# A minibinder against a DUF11 domain-containing protein

The target is a DUF11 domain-containing protein from Alphaproteobacteria, and the binder is a 75-residue miniprotein. Every structure and binding outcome here is a computer prediction, judged by how a model scores the interface, and none is measured.

Target sequence: MFNYLPRITRIIPAVIASSLLGAAAQADALTSNFSYRIVQPAADGGEELIERSSVRPGEVIQYRIRHENVSDEGLSGIVVMARVPQGASMTFGAQSTSVPAVFEVQAEMDPEQDGLEWSSLPAMRRVAGADGRMTQEPLPESEVTAVRWVLTEPLPAGESALNTYRVRVN

Starting binder: MDDDDDLVLAADQTLVLTIDFGSLLDPSLSVRARVFNDDGEVVGERIFYFPIEEDEDGNPYPPREATFRLRRRRR

In silico complex, binder last:
């Protein structure tokens, strides 16, 4: 048995569903995946992420958002935005991204201006002092209503943006 | 299906994807996709809602993991 050649056994994609209907003019551009986990101390002094359907006051939730560019071209002008649930406080500095981006938080930051504002961290707010003069102070984590990542470069074809942030249940 | 209006994203436009996990007492999962022109006006919008799951006691919760696809028209 000296003539055995190694064969590359490859699973060729056998799913060909288009032969009956002809080619569609539409294609997927973005596939997204979302998840959340509870953050708890691990026995080794690090952290573990657990699945649970309910949350309790004082627990930390990590939200995970992944967007994959499944098209054959780069995607420019992408902004990933996520709301902070009522009853939870943003954990500043616990956010992450896998791509070049500017991270910002949304809150009421100026009571003399209608609506909510966006700011990078560290964020400030204006408040009236005891004498009625406006002063600035650090934005409390409990005031954050949303977060966003403004991508500063195109998301290349076939690549993903992975963004995470944490909140604490009040 | 043939009348599904896919979002059109031109090169000079901005796509904002907003994820909403609902409230801690009334959980949900939705994604709003908005396309803005360079004047800041919304020129396309789709909202995707995901089914709520239940635990063993029948308490509702959002999916711990969900996937959606955004499609666009090609020439």
């Amino acid at each position: 048995m000296f003539n055995y050649l190694p064969r590359i056994t490859r699973i060729i994609p056998a799913v060909i569903a288009s032969s009956l209907l002809g080619a569609a003019a539409q294609a997927d551009a973005l596939t997204s995946n979302f998840s959340y986990r509870i953050v708890q101390p691990a026995a080794d002094g690090g952290e573990e992420l657990i699945e649970r359907s309910s949350v309790r006051p004082g627990e930390v939730i990590q939200y995970r958002i992944r967007h994959e560019n499944v098209s054959d071209e780069g995607l420019s002008g992408i902004v990933v935005m996520a709301r902070v649930p009522q009853g939870a406080s943003m954990t500043f500095g616990a956010q992450s991204t896998s791509v070049p981006a500017v991270f910002e938080v949304q809150a009421e930051m100026d009571p003399e201006q209608d609506g909510l504002e966006w700011s990078s961290l560290p964020a400030m707010r204006r408040v009236a002092g005891a004498d009625g003069r406006m002063t600035q102070e650090p934005l409390p984590e409990s005031e954050v209503t949303a977060v966003r990542w403004v991508l500063t470069e195109p998301l290349p074809a076939g690549e993903s943006a992975l963004n995470t942030y944490r909140v604490r249940v009040n | 299906m043939d009348d599904d209006d896919d979002l059109v994203l031109a090169a000079d436009q901005t796509l904002v994807l907003t994820i909403d996990f609902g409230s801690l007492l009334d959980p949900s999962l939705s994604v709003r996709a908005r396309v803005f022109n360079d004047d800041g006006e919304v020129v396309g919008e789709r909202i995707f809602y995901f089914p709520i799951e239940e635990d063993e006691d029948g308490n509702p919760y959002p999916p711990r993991e969900a996937t959606f696809r955004l499609r666009r028209r090609r020439r």

The starting design pairs with the target through backbone hydrogen bonds along two strands. Binder strand 2, around L15 to D20, runs beside target G77 to R83. Binder strand 7 and its neighbors, R64 to R72, run in the opposite direction to target A27 to Y36.

Among the side chains, binder L17 rests on target H67, I19 on target F34 and I65, and F21 on target Y63. Binder D20 forms a salt bridge with target R83, as do binder R69 and R71 with target D28.

## 1. F21L + F68R + L70Q

Predicted affinity falls sharply with F21L + F68R + L70Q, and the starting design stays. The binder adopts a different pose. Its loop residue L21 still touches target Y63, but R68 and Q70 lose the strand 7 pairing with target A29, L30 and S32. Polar side chains probably suit this partly hydrophobic seam poorly, though no single edit can be blamed.

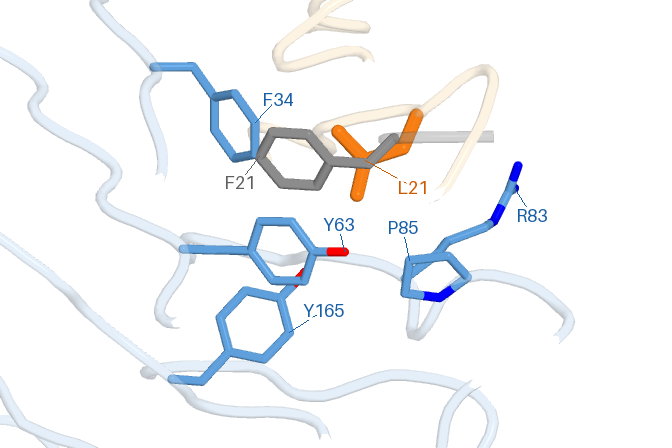
F21L near target F34, Y63 and P85, with the old side chain gray, the new one orange and target residues blue. Here and below, any dashes link polar atoms that lie close in one sampled model; a bond that most other predictions lack is treated as absent in the text.

## 2. L15A + F50Y + R74Q

L15A + F50Y + R74Q leaves predicted binding about the same and is not carried forward. Binder A15 keeps the backbone bonds to target G77 and V79, which suggests that they need no large side chain. Position 50, in strand 4, hardly meets the target in either form. Near the binder's C terminus, Q74 trades a salt bridge with target D72 for backbone pairing with target A25.

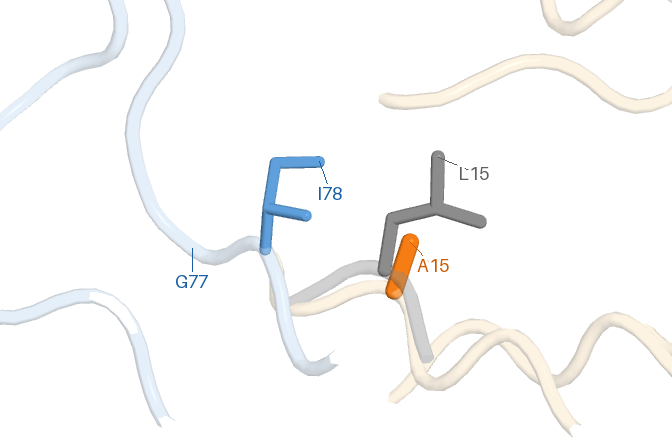
L15A beside target G77 and I78, with the old binder overlaid on the new pose.

## 3. V16A + F21A + R73K

V16A + F21A + R73K is expected to reduce affinity, so it is dropped. Binder V16 lay against target V79 and M81, and F21 against target Y63, but the alanines only graze these residues. Position 73 has no lasting contact before or after. Lost hydrophobic packing is the likely cost.

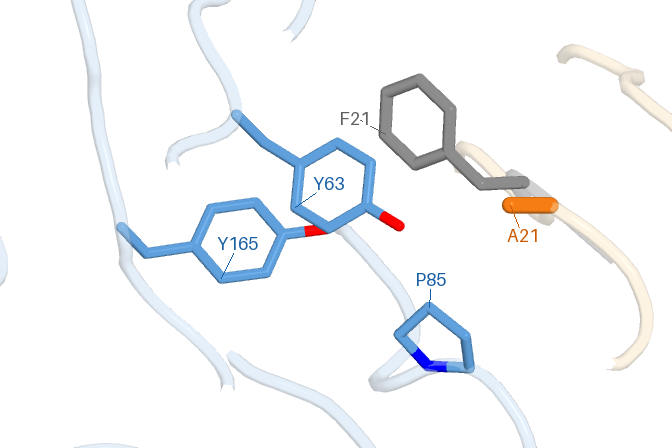
F21A with target Y63, P85 and Y165.

## 4. D20Q + R74Y

The variant D20Q + R74Y is inferior by the score and is set aside. Neutral Q20 cannot keep the binder's salt bridge with target R83. Binder Y74 also gives up a bridge, to target D72, while reaching target A25 and A27. Since variant 2 loses that second bridge with little effect, the charge at binder position 20 is the stronger suspect.

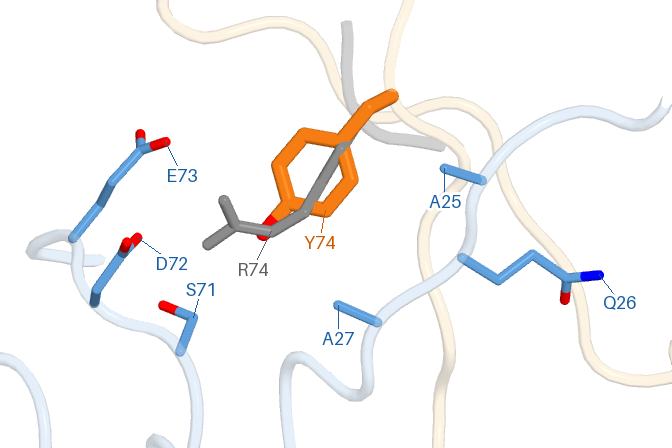
R74Y among target A25, A27 and D72.

## 5. V16T + L17Y + L70A

Together, V16T + L17Y + L70A are predicted to weaken binding, and the starting design remains. Binder T16, more polar than valine, keeps target V79 but loses M81. Binder Y17 adds target L30 to its contact with H67, and A70 retains its backbone pairing. Poorer packing at position 16 or crowding at 17 could each contribute.

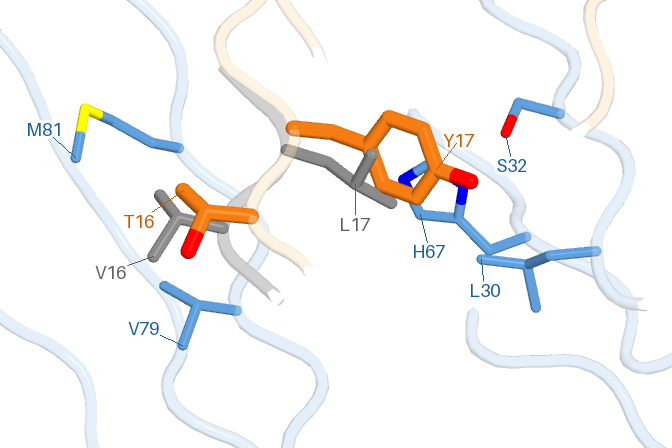
L17Y and V16T with target L30, H67, V79 and M81.

## 6. G22F + R64Q

With G22F + R64Q, predicted affinity falls, and neither edit is kept. Like the glycine, binder F22 only brushes target P85. Binder R64 paired with target Y36, whereas Q64 pairs with target F34, and binder A66 moves from target F34 to S32. This stretch has slipped by two residues, which may explain the decline without showing which edit causes it.

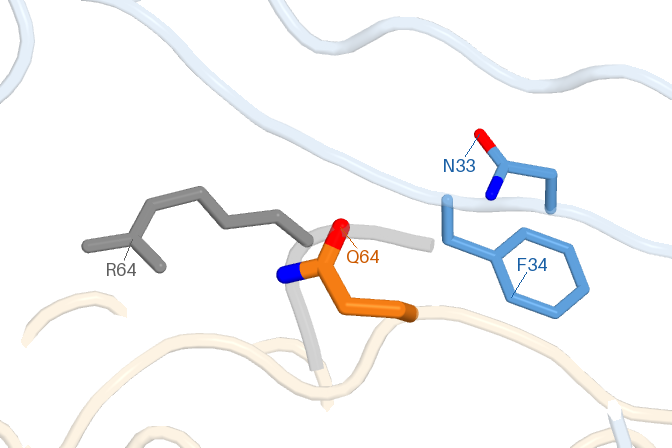
R64Q near target N33 and F34, with the old binder overlaid on the new pose.

## 7. L17W + L24Q

L17W + L24Q scores as inferior to the starting design and is discarded. Binder W17 keeps its backbone bonds and spreads over target L30, S32 and H67. In the loop after strand 2, binder Q24 loses leucine's packing against target G87 and V169. As in variant 5, a large ring at position 17 touches more of the target without a net benefit, though the polar Q24 may be responsible.

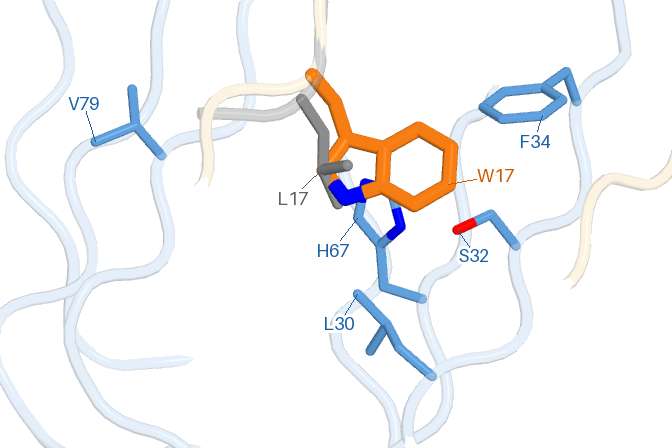
L17W against target L30, S32 and H67.

## 8. L17I + R74V

L17I + R74V is expected to enhance affinity and becomes the best design so far. Binder I17 preserves the packing on target H67 and the pairing with target V79 and M81. Binder V74 exchanges the bridge to target D72 for contact with target A27. Elsewhere, binder F21 gains target F34 and P85, and G22 pairs with target Q86. Both new residues are β-branched and may steady their strands, but their shares cannot be separated.

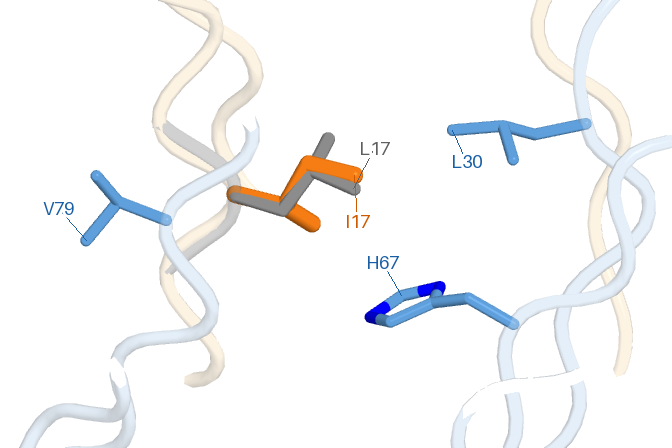
L17I with target L30, H67 and V79.

## 9. L15P + F21K + R64M

Predicted affinity drops steeply for L15P + F21K + R64M, so variant 8 stands. Proline has no amide hydrogen to donate, and binder P15 loses the backbone bond to target G77. Binder K21 keeps target P85 but leaves the aromatic F34 and Y63. Binder M64 largely preserves arginine's contacts around target Y36, which points toward the other two edits.

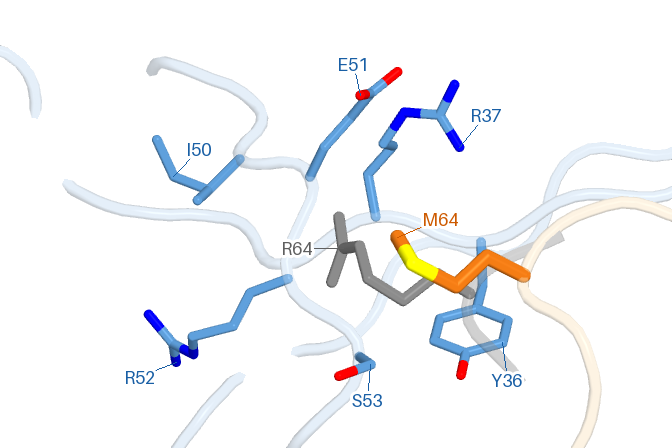
R64M beside target Y36, E51, R52 and S53.

## 10. R71P

R71P alone is predicted to strengthen binding, and it joins the best design so far. This binder loop position loses its salt bridge with target D28, and the proline only skims target Q26 to A29. Binder R69 now packs against target D28. The contacts do not readily explain the gain; proline may hold the link between strands 7 and 8 in a suitable shape.

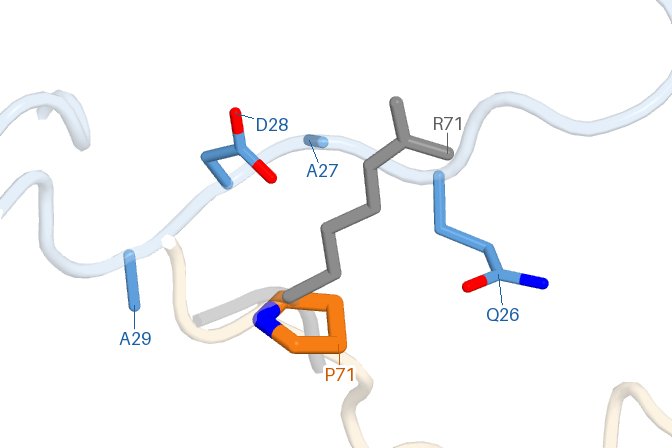
R71P next to target Q26, A27, D28 and A29.

## 11. Y61F + R69H

Y61F + R69H makes no appreciable difference to predicted affinity and is not retained. Binder F61, in strand 6, rests on target S53 as tyrosine did, so the hydroxyl seems dispensable. Binder H69 keeps contact with target D28 and hydrogen-bonds to both target D28 and T31. These added bonds bring no evident advantage.

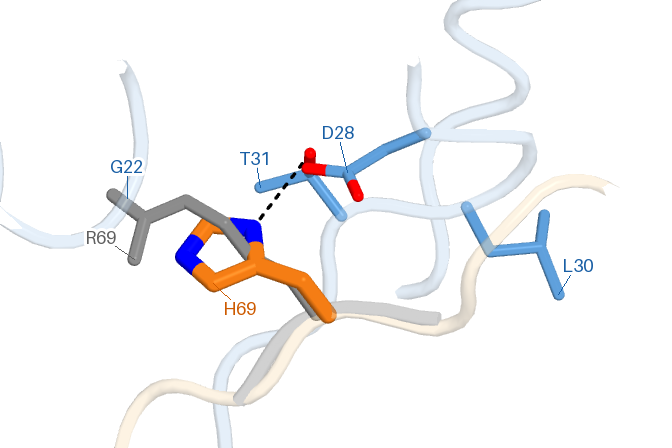
R69H with target D28, L30 and T31.

## 12. R64Q

By the score, R64Q is level with the best design so far, which keeps its arginine. Binder Q64 remains paired with target Y36 and adds hydrogen bonds to that residue and to the backbone of target R52. Glutamine therefore need not make the strand slip. This casts suspicion on G22F in variant 6, although that variant has a different parent.

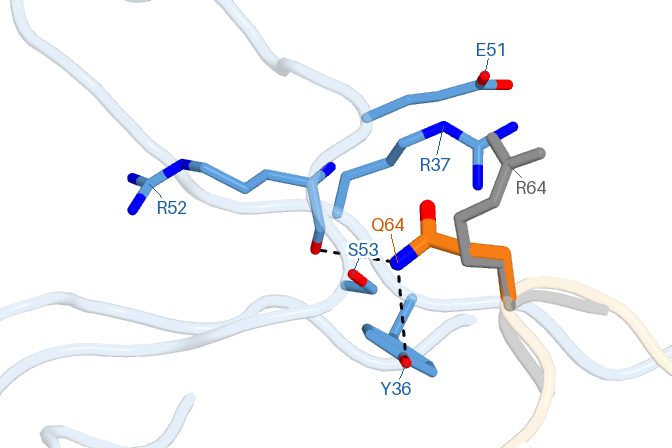
R64Q near target Y36, R52 and S53.

## 13. V16Q + R64Y + E65S

V16Q + R64Y + E65S is expected to reduce affinity greatly, and variant 10 stays in place. Binder Q16 still lies on target V79 and M81, but the pose shifts. Binder Y64 pairs with target F34 instead of Y36, and the short S65 loses glutamate's hydrogen bond to target N33. The binder loop at 22 to 24 also releases target Q86. Disturbed strand alignment again appears costly.

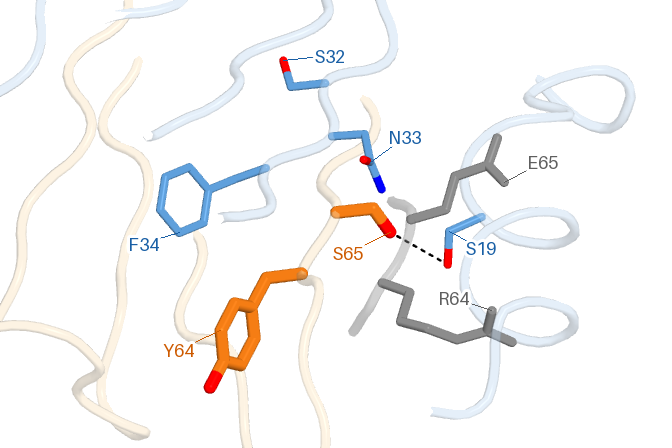
R64Y and E65S near target S32, N33 and F34, with the old binder overlaid on the new pose.

## 14. P60L + Y61Q + R72V

Predicted affinity rises with P60L + Y61Q + R72V, making this the best design so far. Binder position 60 has no lasting target contact either way, and Q61 loosens tyrosine's contact with target S53, which binder D55 now meets. In strand 8, binder V72 gives up salt bridges with target D72 and E73 and moves its backbone pairing from target A27 to A29. Valine's preference for strands may help, but the contacts do not single out a cause.

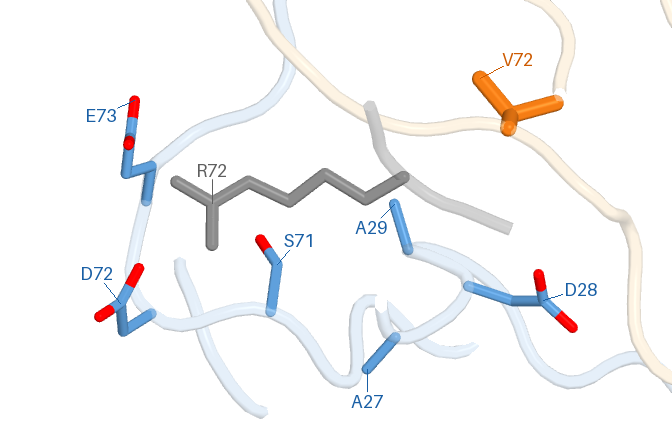
R72V with target A27, A29, D72 and E73.

## 15. E56D + E65W

E56D + E65W is far inferior by the score and is rejected. Binder E56, in a loop, hydrogen-bonded to the backbone of target S53 and S54, while E65 bonded to target N33 and touched S35. The pose shifts, and neither replacement holds a stable contact. Aspartate may be too short, or tryptophan too bulky for its polar surroundings.

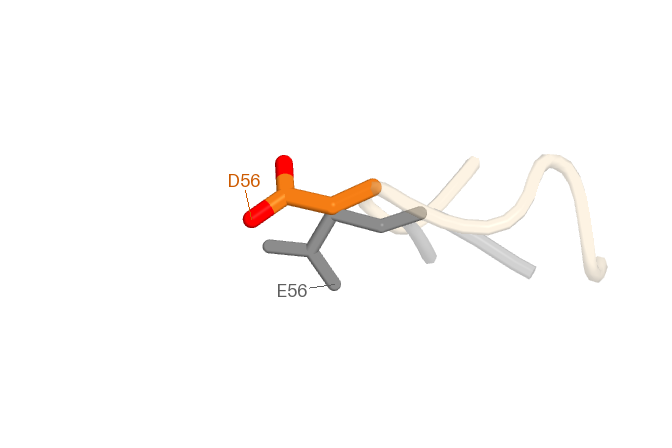
E56D, with the old binder overlaid on the new pose and no target residue near enough to draw.

## 16. V8I + E65P + F68Y

V8I + E65P + F68Y is predicted to weaken binding, leaving variant 14 in place. Binder position 8, in strand 1, makes no sustained target contact, and Y68 reproduces phenylalanine's contacts with target S32. Binder P65 still touches target S35 but loses the hydrogen bond to N33. That loss, or proline's poor fit within a strand, is a plausible cause.

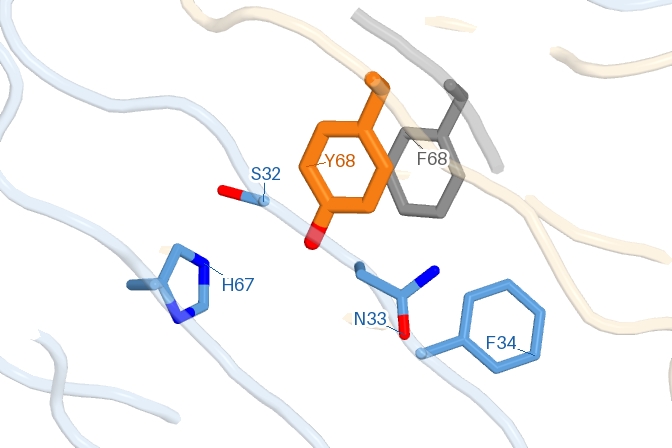
F68Y among target S32, N33, F34 and H67.

## The final design

The best design overall is variant 14, which carries L17I + P60L + Y61Q + R71P + R72V + R74V. It is far superior to the start by the score, and its interface is predicted with confidence.

Final binder: MDDDDDLVLAADQTLVITIDFGSLLDPSLSVRARVFNDDGEVVGERIFYFPIEEDEDGNLQPPREATFRLPVRVR

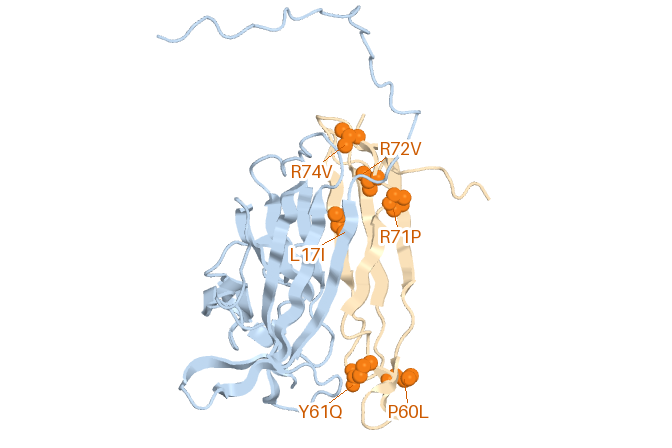
The final complex, with the target pale blue, the binder pale orange and side chains that differ from the start as orange spheres.

## What this target wants from a binder

The predictions favor two aligned strand pairings: binder 15 to 19 along target G77 to R83, and binder 64 to 72 along target Y36 to A29. Most edits come in groups, so the side-chain preferences are inferences.

On the first seam, the favored binder has compact hydrophobic residues at 16, 17 and 19, facing target V79, M81, H67, F34 and I65. It keeps D20 opposite target R83, F21 against target Y63 and P85, G22 beside target Q86, and L24 against target V169.

On the second, it keeps hydrophobic residues at 68 and 70, and glutamates at 65 and 56 to reach target N33 and the S53 to S54 backbone. Binder 64 accepts arginine or glutamine, and 69 appears to accept histidine. Proline at 71 is the only gain traced to a single edit. Valines at 72 and 74 accompany further gains, so the original salt bridges in this tail seem expendable.

The predictions disfavor variants with large rings at binder 17, replacements of F21 or E65, proline within the pairing stretches at 15 or 65, and any slip in strand alignment.